# A nanobody against an Actinocorallia hemerythrin-domain protein

The target is a hemerythrin HHE cation binding domain-containing protein from Actinocorallia. The site spans helices and an adjoining loop, where hydrophobic side chains lie among lysines and arginines.

Target sequence: MTSEIRPPAVRPRTAGQPEADLTTFAIIHRAMRGEARRLAALTAEQGDLPFPAEREAALQRHLDHLLHEIHSHHAREDAIVWPVLVASAGAAIDLGPLTEDHAAIDPCLDRIRATRGVARATALADLRDLLDEHITEEEASVFPVLRRYVSKDDWDRCEKEIAKGPFGQMKWVVPLIAAYSTPPELAHLLKEAGPVMRLILRLTRPSFTRLSRAVYGA

Starting nanobody: EVQLVESGGGLVQAGGSLRLSCAASGFTYEIIATDWYRQAPGKQRVVVASILSDGDTDYSNSVKGRFTISRDNAKNTVYLQMNSLKPEDTAVYYCAAFVFSSEGMTVTDYWGQGTQVTVSS

Folding the sequences together gives this model.
Amino acid sequence: MTSEIRPPAVRPRTAGQPEADLTTFAIIHRAMRGEARRLAALTAEQGDLPFPAEREAALQRHLDHLLHEIHSHHAREDAIVWPVLVASAGAAIDLGPLTEDHAAIDPCLDRIRATRGVARATALADLRDLLDEHITEEEASVFPVLRRYVSKDDWDRCEKEIAKGPFGQMKWVVPLIAAYSTPPELAHLLKEAGPVMRLILRLTRPSFTRLSRAVYGA
Amino acid sequence: EVQLVESGGGLVQAGGSLRLSCAASGFTYEIIATDWYRQAPGKQRVVVASILSDGDTDYSNSVKGRFTISRDNAKNTVYLQMNSLKPEDTAVYYCAAFVFSSEGMTVTDYWGQGTQVTVSS
């Protein structure tokens, strides 16, 4: 049976408590937008011409990870982040429009899975545009509220719940985060996450690099 | 009980070959990676080869092209084939298995006892 996703118990942040650290949240957003942009460009350039079989297989593995992560990201926002915001900020935030955006993204993911050629390129361009608009709005409206009302300790507990998942997906997500991190951001994340995350990155980065190269460059 | 048992170490002349084995038993959870480490006298323990649960491999620059890590799933055994051995490969070699828990987002490491490899000139 799948585990129930439950938000941690939280309290509104007080002046003496450090603010939520949104570094990972921002980098995941950057990665989803960045990969959607790259894949939209790659597939648009190819048009209806088929990719070589090995490259198409790599592209499909990469897409499987990306589309799963986009879906899981907004599902975890709905199940964990949104309830924590409501508990901490109350009437200070209206999450309805963002939740509606989440529902609009899933049909786009389904079209990408179901299509090839120009149809897939069009669906990826639509995803790029949806993510750009959605994430811009989310960061403008949600991040200030998280910083103001959610303590670092409470947010760290949320991130532990958000990060739960199979190693097969973590194997792709952890090096993706590293790839979209600036050097100071990566140093910060590795310091905060400790030796376990450093080990996971060491183990998984070579495999991710090979997949990314297979998709984007010969 | 969880065990990793290394074997295959010994004395070999430079240019020779050895095959190390790491037999795993008692594991009830998925091993996400198995590594070979080595520790030369007076040095820190360092990784030389890694194999992931999906078969992907990686090597340190000092052994790339000479060492091959592989796995036999039927025997729950990971091997390190060491060719073109050099005196600087002299070390105690350890296998390490890494088990991932999604509940706590933790990795638990298990280590073998080590096997001595000595490469004479």
């Amino acid at each position: 049976m799948t585990s129930e996703i439950r938000p941690p118990a939280v309290r509104p942040r007080t002046a003496g408590q450090p603010e939520a650290d949104l570094t990972t949240f921002a980098i995941i957003h950057r990665a989803m937008r960045g990969e959607a942009r790259r894949l939209a460009a790659l597939t648009a350039e190819q048009g209806d011409l088929p990719f070589p079989a090995e490259r198409e297989a790599a592209l499909q593995r990469h897409l499987d990870h990306l589309l799963h992560e986009i879906h899981s990201h907004h599902a975890r926002e709905d199940a964990i982040v949104w309830p924590v915001l409501v508990a901490s900020a109350g009437a200070a935030i209206d999450l309805g429009p963002l939740t509606e955006d989440h529902a609009a993204i899933d049909p786009c993911l389904d079209r990408i899975r179901a299509t090839r050629g120009v149809a897939r390129a069009t669906a990826l361009a639509d995803l790029r545009d949806l993510l750009d608009e959605h994430i811009t709005e989310e960061e403008a409206s949600v991040f200030p509220v998280l910083r103001r009302y959610v303590s670092k300790d409470d947010w760290d507990r949320c991130e532990k719940e958000i990060a739960k998942g199979p190693f097969g997906q973590m194997k792709w997500v952890v090096p993706l985060i590293a790839a979209y991190s600036t050097p100071p951001e990566l140093a910060h994340l590795l310091k905060e996450a400790g030796p376990v995350m450093r080990l996971i990155l060491r183990l998984t980065r070579p495999s991710f690099t090979r997949l990314s190269r297979a998709v984007y460059g010969a | 009980e969880v065990q990793l048992v290394e074997s295959g170490g010994g004395l070999v002349q430079a240019g020779g070959s050895l095959r190390l084995s790491c037999a795993a038993s008692g594991f009830t959870y998925e091993i996400i990676a198995t590594d070979w480490y080595r520790q030369a006298p007076g040095k820190q323990r360092v990784v030389v080869a890694s194999i992931l649960s999906d078969g992907d491999t990686d090597y340190s620059n000092s052994v790339k092209g000479r060492f091959t890590i592989s796995r036999d799933n039927a025997k729950n055994t990971v091997y390190l084939q060491m060719n073109s051995l050099k005196p600087e490969d002299t070390a105690v070699y350890y296998c390490a298995a890494f088990v991932f828990s999604s509940e706590g987002m933790t990795v638990t490491d298990y280590w073998g006892q080590g096997t001595q490899v000595t490469v004479s000139s």

All structures and effects on binding here are a model's predictions, and none has been measured. Numbering runs sequentially along each chain, without an antibody scheme. Each round edits the reference, meaning the best nanobody so far, and edits carry forward only where stated.

## CDR3 and the hydrophobic surface

Problem 1. M105F changes a CDR3 methionine that rests against target A163 and M170. Does predicted binding drop?

Solution. No, it climbs, and M105F joins the reference. The phenylalanine keeps target M170 and trades A163 for V196, probably fitting this hydrophobic patch better than the flexible methionine.

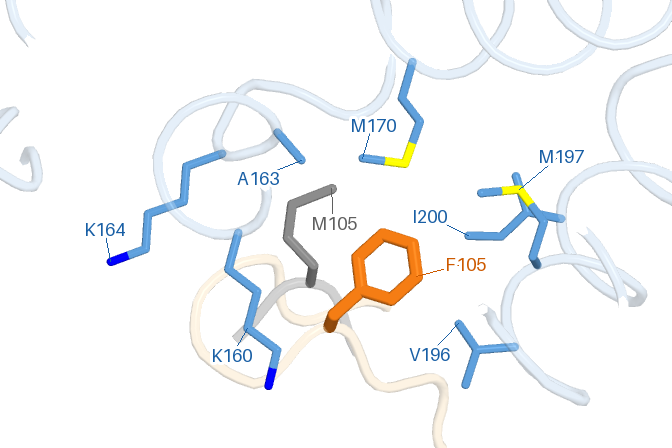
M105F near target A163, M170 and V196, with the old side chain gray, the new one orange and target residues blue. Dashes in these pictures mark polar contacts in a single prediction; the text follows the consensus of the predictions, so the two can differ.

## Around CDR1

Problem 2. I32A, D56T and F98V alter all three CDRs. I32 touches target F167, D56 bonds with target K171 and S207, and F98 lies against target L199. Is binding expected to improve?

Solution. No, it is predicted to be far worse, and the nanobody cannot be placed reliably. Shrinking hydrophobic side chains and removing a charge could each contribute.

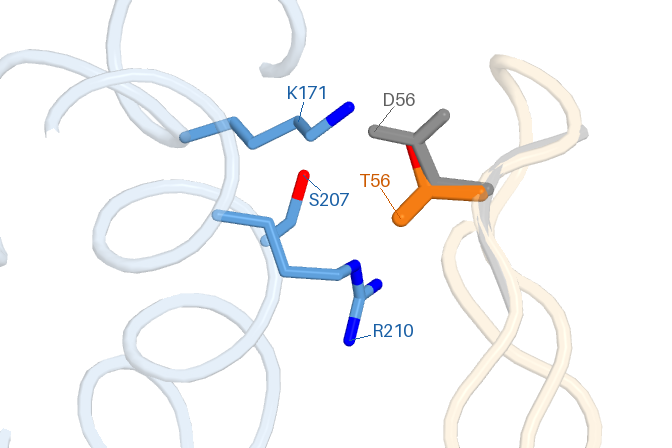
D56T near target K171, S207 and R210, with the variant laid onto the reference pose.

Problem 3. E30V and I32Q change CDR1, where E30 grazes target F167 and I32 presses against it. Is the modelled binding stronger or weaker?

Solution. Much weaker, with no dependable binding geometry. Polar glutamine may suit the aromatic ring poorly, though E30V could share the blame.

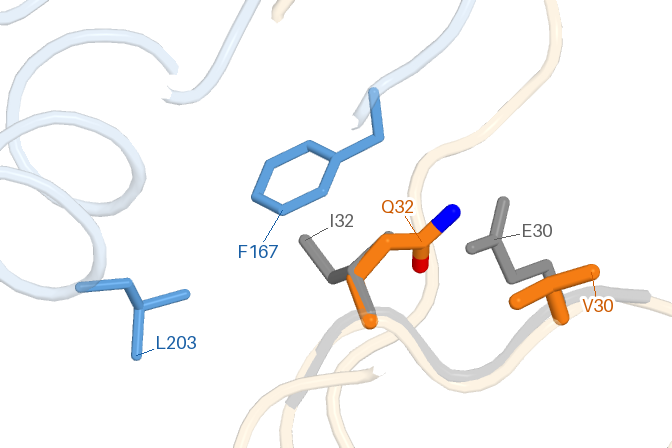
I32Q and E30V, overlaid on the reference pose, with target F167 and L203.

Problem 4. Consider D35W in CDR1 and T57D in CDR2. D35 forms a salt bridge with target R202, and T57 makes a backbone hydrogen bond to target R210. Does predicted binding drop?

Solution. Yes, sharply, and the pose becomes uncertain. Bulky tryptophan cannot replace the salt bridge, a plausible cause that is not separated from T57D.

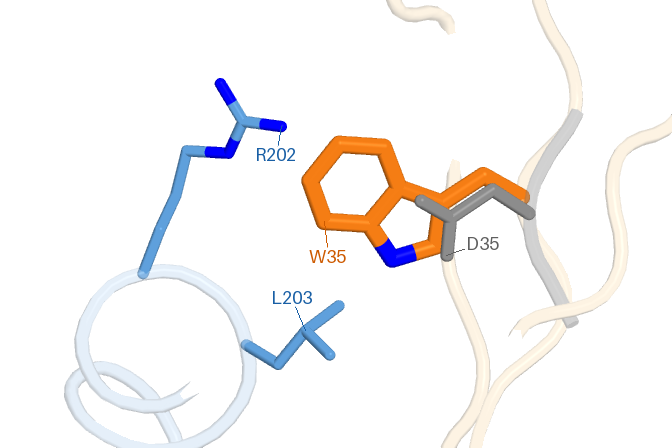
D35W beside target R202 and L203.

## CDR2, CDR3 and the basic residues

Problem 5. L52I changes a CDR2 leucine lying along target K171. Does it improve computed binding?

Solution. No, it worsens it. I52 only brushes target L203 and S207, and binder D56 loses its salt bridge to target K171. Branching nearer the backbone may spoil the fit around that lysine.

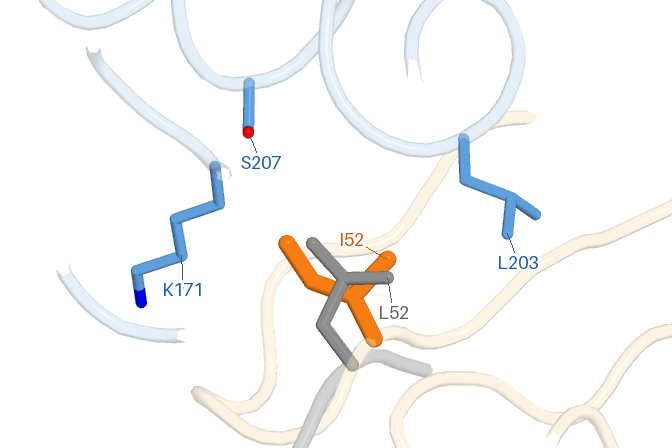
L52I among target K171, L203 and S207.

Problem 6. E103S and F105P alter CDR3. E103 hydrogen-bonds to target S3 and pairs with target K164, while F105 contacts target M170 and V196. Is predicted binding stronger or weaker?

Solution. Far weaker. S103 hardly reaches target K164, P105 meets target A163 and M170, the pose shifts, and binder D54 stops leaning on target K171. Proline's constrained backbone may distort the loop.

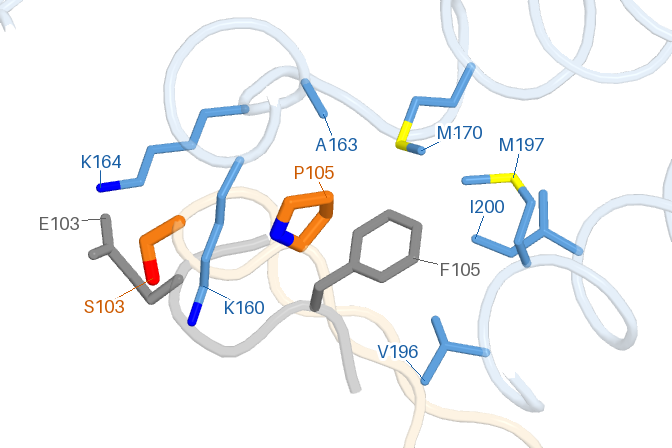
F105P and E103S with target A163, K164, M170 and V196.

Problem 7. Take T57I in CDR2 and S102K in CDR3. T57 has its backbone bond to target R210, and S102 skims target K164 and G165. Does modelled binding fall?

Solution. Yes, steeply. Both new residues keep the old contacts, which therefore leave the loss unexplained.

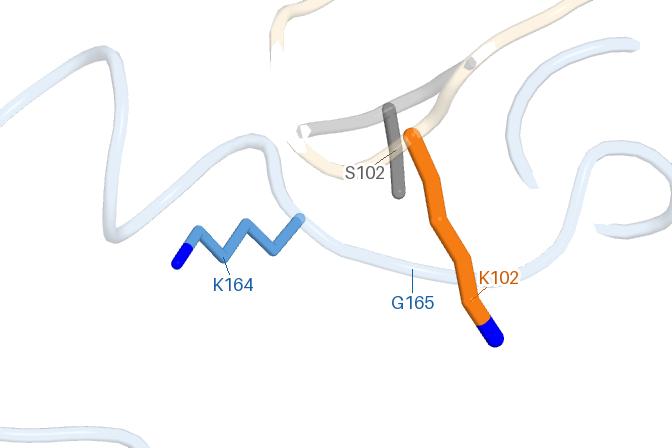
S102K beside target K164 and G165.

Problem 8. I32M changes the CDR1 contact with target F167, and S50G removes a CDR2 side chain grazing target L203. Is better binding predicted?

Solution. No, far worse, and no trustworthy pose emerges. Methionine adds side-chain flexibility and glycine adds backbone flexibility, so either might loosen the binding surface.

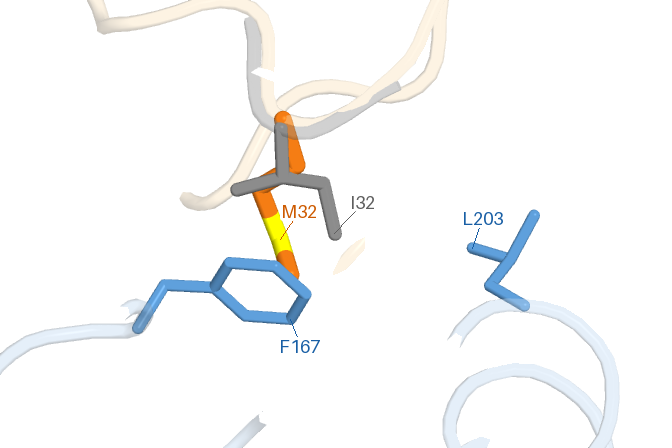
I32M near target F167 and L203, superimposed on the reference pose.

Problem 9. D58Q replaces a CDR2 aspartate that sits against target P206 and forms a salt bridge with target R210. Is computed binding stronger or weaker?

Solution. Weaker. Q58 keeps target P206 and hydrogen-bonds to the backbone of target L203. Binder D56 gains a salt bridge to target R210 but loses its bond to target S207, while binder L52 and T57 lose their contacts with target K171 and R210, respectively. The charge at 58 seems to organize this network.

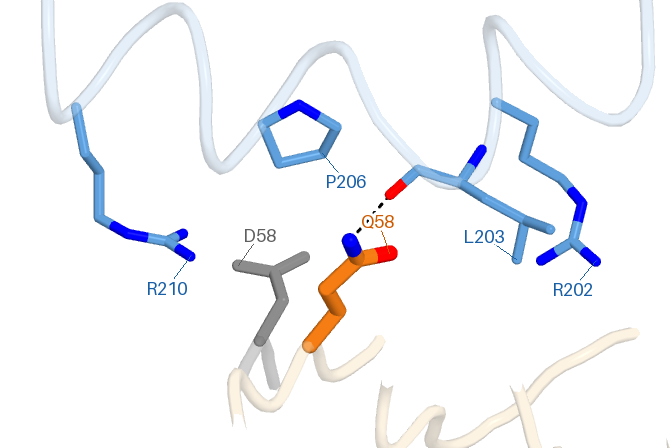
D58Q with target L203, P206 and R210.

## CDR3 along the target's loop

Problem 10. E103S now comes alone, removing the glutamate that engages target S3 and K164. Does predicted binding drop?

Solution. No, it holds about steady, and the reference stays. S103 only grazes target K164, binder D54 no longer leans on target K171, and binder F105 gains target M197. The glutamate looks dispensable, which points to F105P in round 6.

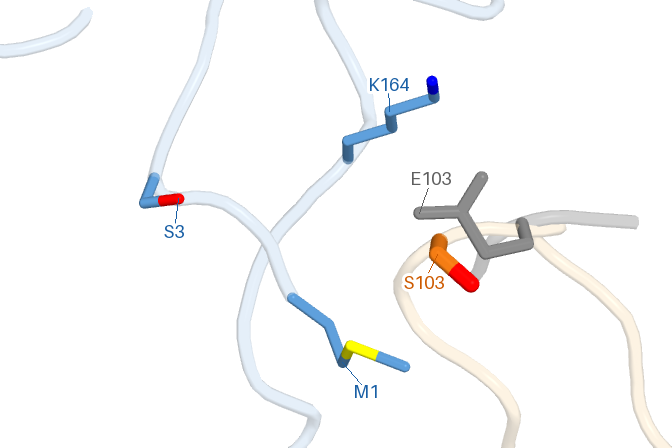
E103S near target S3 and K164.

Problem 11. I31V changes a CDR1 residue with no lasting target contact, and F100Y changes a CDR3 ring touching target M170 and I200. Does modelled binding improve?

Solution. Yes, it rises, and both edits carry forward. V31 still has no stable partner, Y100 rests on target F167, binder F105 gains target M197, and binder D56 loses its bond to target S207. Tyrosine may seat the ring better, but neither edit is isolated.

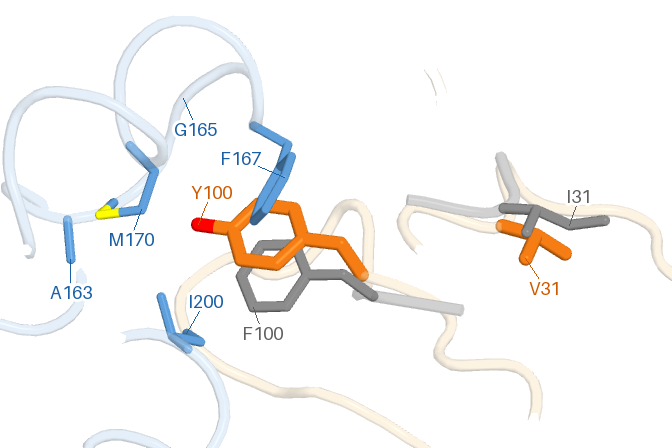
F100Y and I31V with target F167, M170 and I200.

Problem 12. F98Y, V99E and F105V all lie in CDR3. F98 touches target L199, V99 has no consistent partner, and F105 now meets target V196, M197 and I200. Is predicted binding stronger or weaker?

Solution. Stronger, and all three enter the reference. Y98 contacts target L199 and L203 and hydrogen-bonds to target R202, E99 has no steady contact, and V105 nestles against target A163, K164 and M170. Binder L52 gains target L203, and binder Y100 and E103 gain backbone hydrogen bonds with target G165 and K164, respectively. Tyrosine's hydroxyl may help, and the smaller valine may let CDR3 settle closer, but credit cannot be divided.

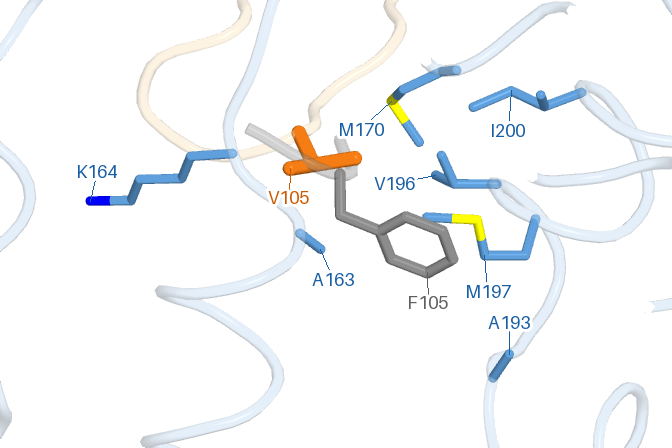
F105V among target A163, K164, M170 and V196.

Problem 13. E103A shortens a residue with a hydrogen bond to target S3 and a backbone bond to target K164. Does computed binding drop?

Solution. No, it stays about level, and the reference is unchanged. A103 just brushes target K164, and binder L52 loses target L203. Again, the bonds at 103 appear to add little, perhaps because water competes for them.

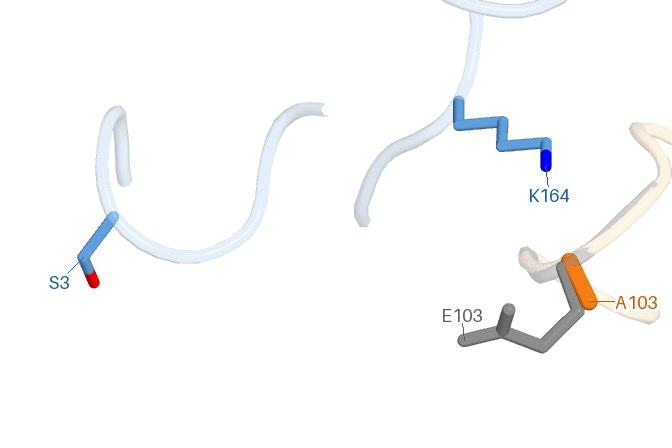
E103A near target S3 and K164.

## Around target L203 and G165

Problem 14. Consider L52F and Y98T. L52 touches target K171 and L203, while Y98 engages target L199, R202 and L203. Is binding expected to improve?

Solution. No, the prediction is far worse, with no reliable placement. Phenylalanine may crowd position 52, and threonine is probably too short to replace the tyrosine; either could be responsible.

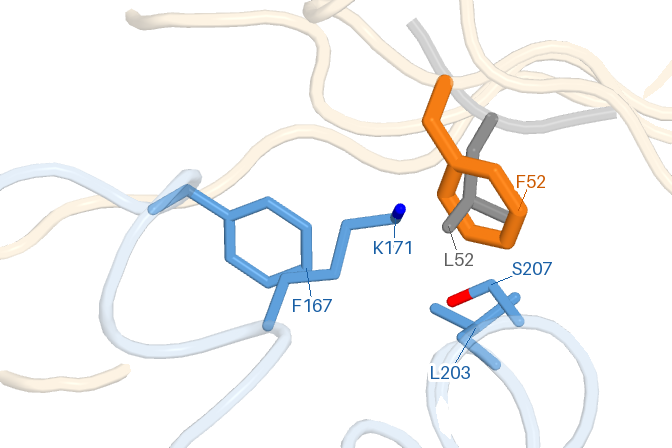
L52F among target F167, K171 and L203.

Problem 15. L52I, S53T and S102D come together. In CDR2, L52 contacts target K171 and L203 and S53 skims target F167; in CDR3, S102 rests on target G165. Is modelled binding stronger or weaker?

Solution. Weaker. I52 keeps only target L203, T53 presses on target F167, and D102 retains target G165. Binder E103 loses its hydrogen bonds, and binder D56 loses its salt bridge to target K171. That echoes round 5, making L52I a likely contributor.

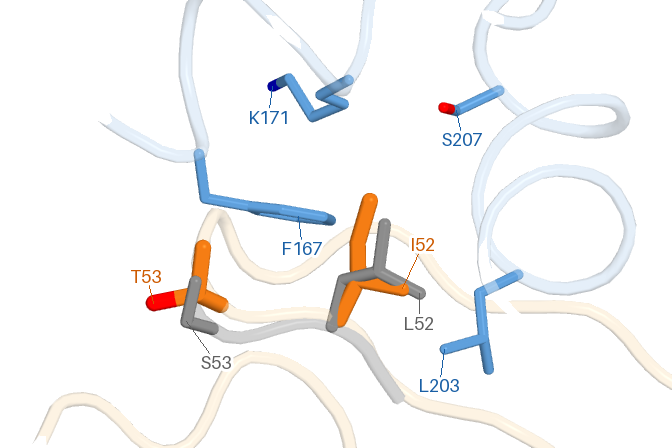
L52I and S53T with target F167, K171 and L203.

Problem 16. S102K alone replaces the serine resting on target G165. Does predicted binding drop?

Solution. No, it is about the same, and the edit is not kept. K102 maintains the contact. This tolerance suggests T57I drove the loss in round 7, although the reference has since changed.

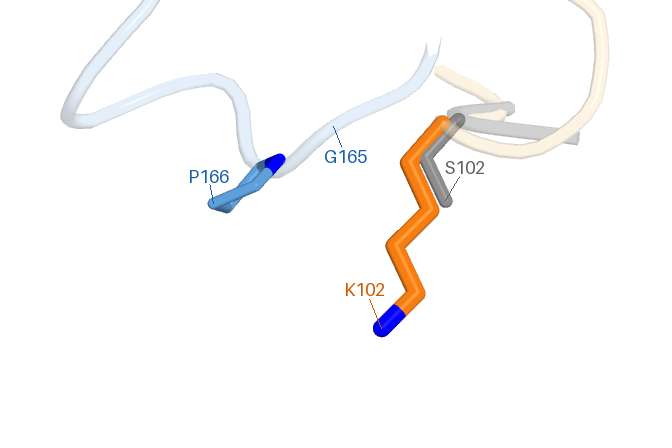
S102K beside target G165 and P166.

Problem 17. S50G alone removes a CDR2 side chain in light contact with target R202 and L203. Does computed binding improve?

Solution. No, it declines. G50 has no lasting target contact. Framework V47 loses target R202 and binder E103 loses target S3, although binder D56 regains its bond to target S207. Serine may support the local shape of the nanobody.

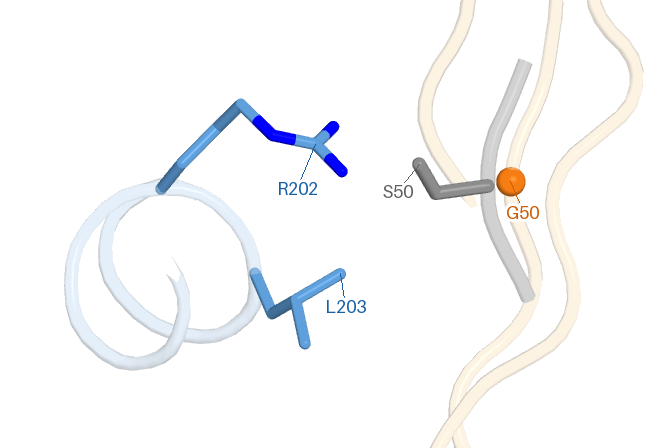
S50G near target R202 and L203.

## The whole interface

The best design comes from round 12 and is predicted to bind far better than the start, with a confidently modelled interface. Relative to the start, it carries I31V, F98Y, V99E, F100Y and M105V.

Final nanobody: EVQLVESGGGLVQAGGSLRLSCAASGFTYEVIATDWYRQAPGKQRVVVASILSDGDTDYSNSVKGRFTISRDNAKNTVYLQMNSLKPEDTAVYYCAAYEYSSEGVTVTDYWGQGTQVTVSS

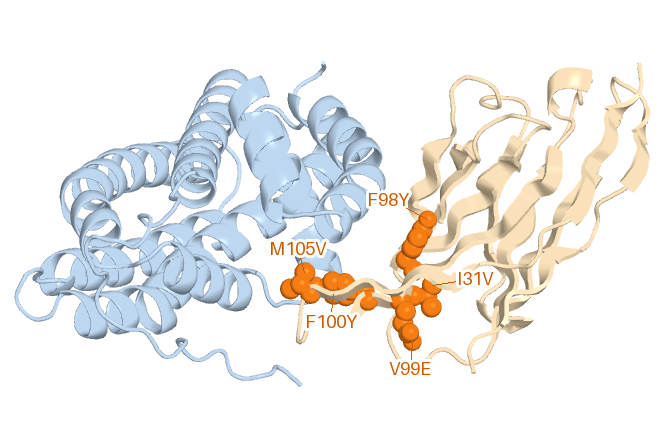
The final complex, with the target pale blue, the binder pale orange and side chains differing from the start as orange spheres.

The predictions favor a CDR3 that covers the target's hydrophobic surface: tyrosine at 98 against target L199, L203 and R202, tyrosine at 100 against target F167 and M170, and valine or phenylalanine at 105 near target M170. Isoleucine at 32 also covers target F167, and leucine at 52 fits against target K171 and L203.

Around this surface, they favor aspartates facing the target's positive charges: binder D35 with R202, D54 and D56 with K171, and D58 with R210. Support for positions 32, 35, 56, 98 and 100 comes from combined edits, and for 54 from contacts alone. Positions 102 and 103 appear tolerant.

The predictions disfavor glycine at 50, isoleucine at 52 and glutamine at 58, and probably also proline at 105 and isoleucine at 57.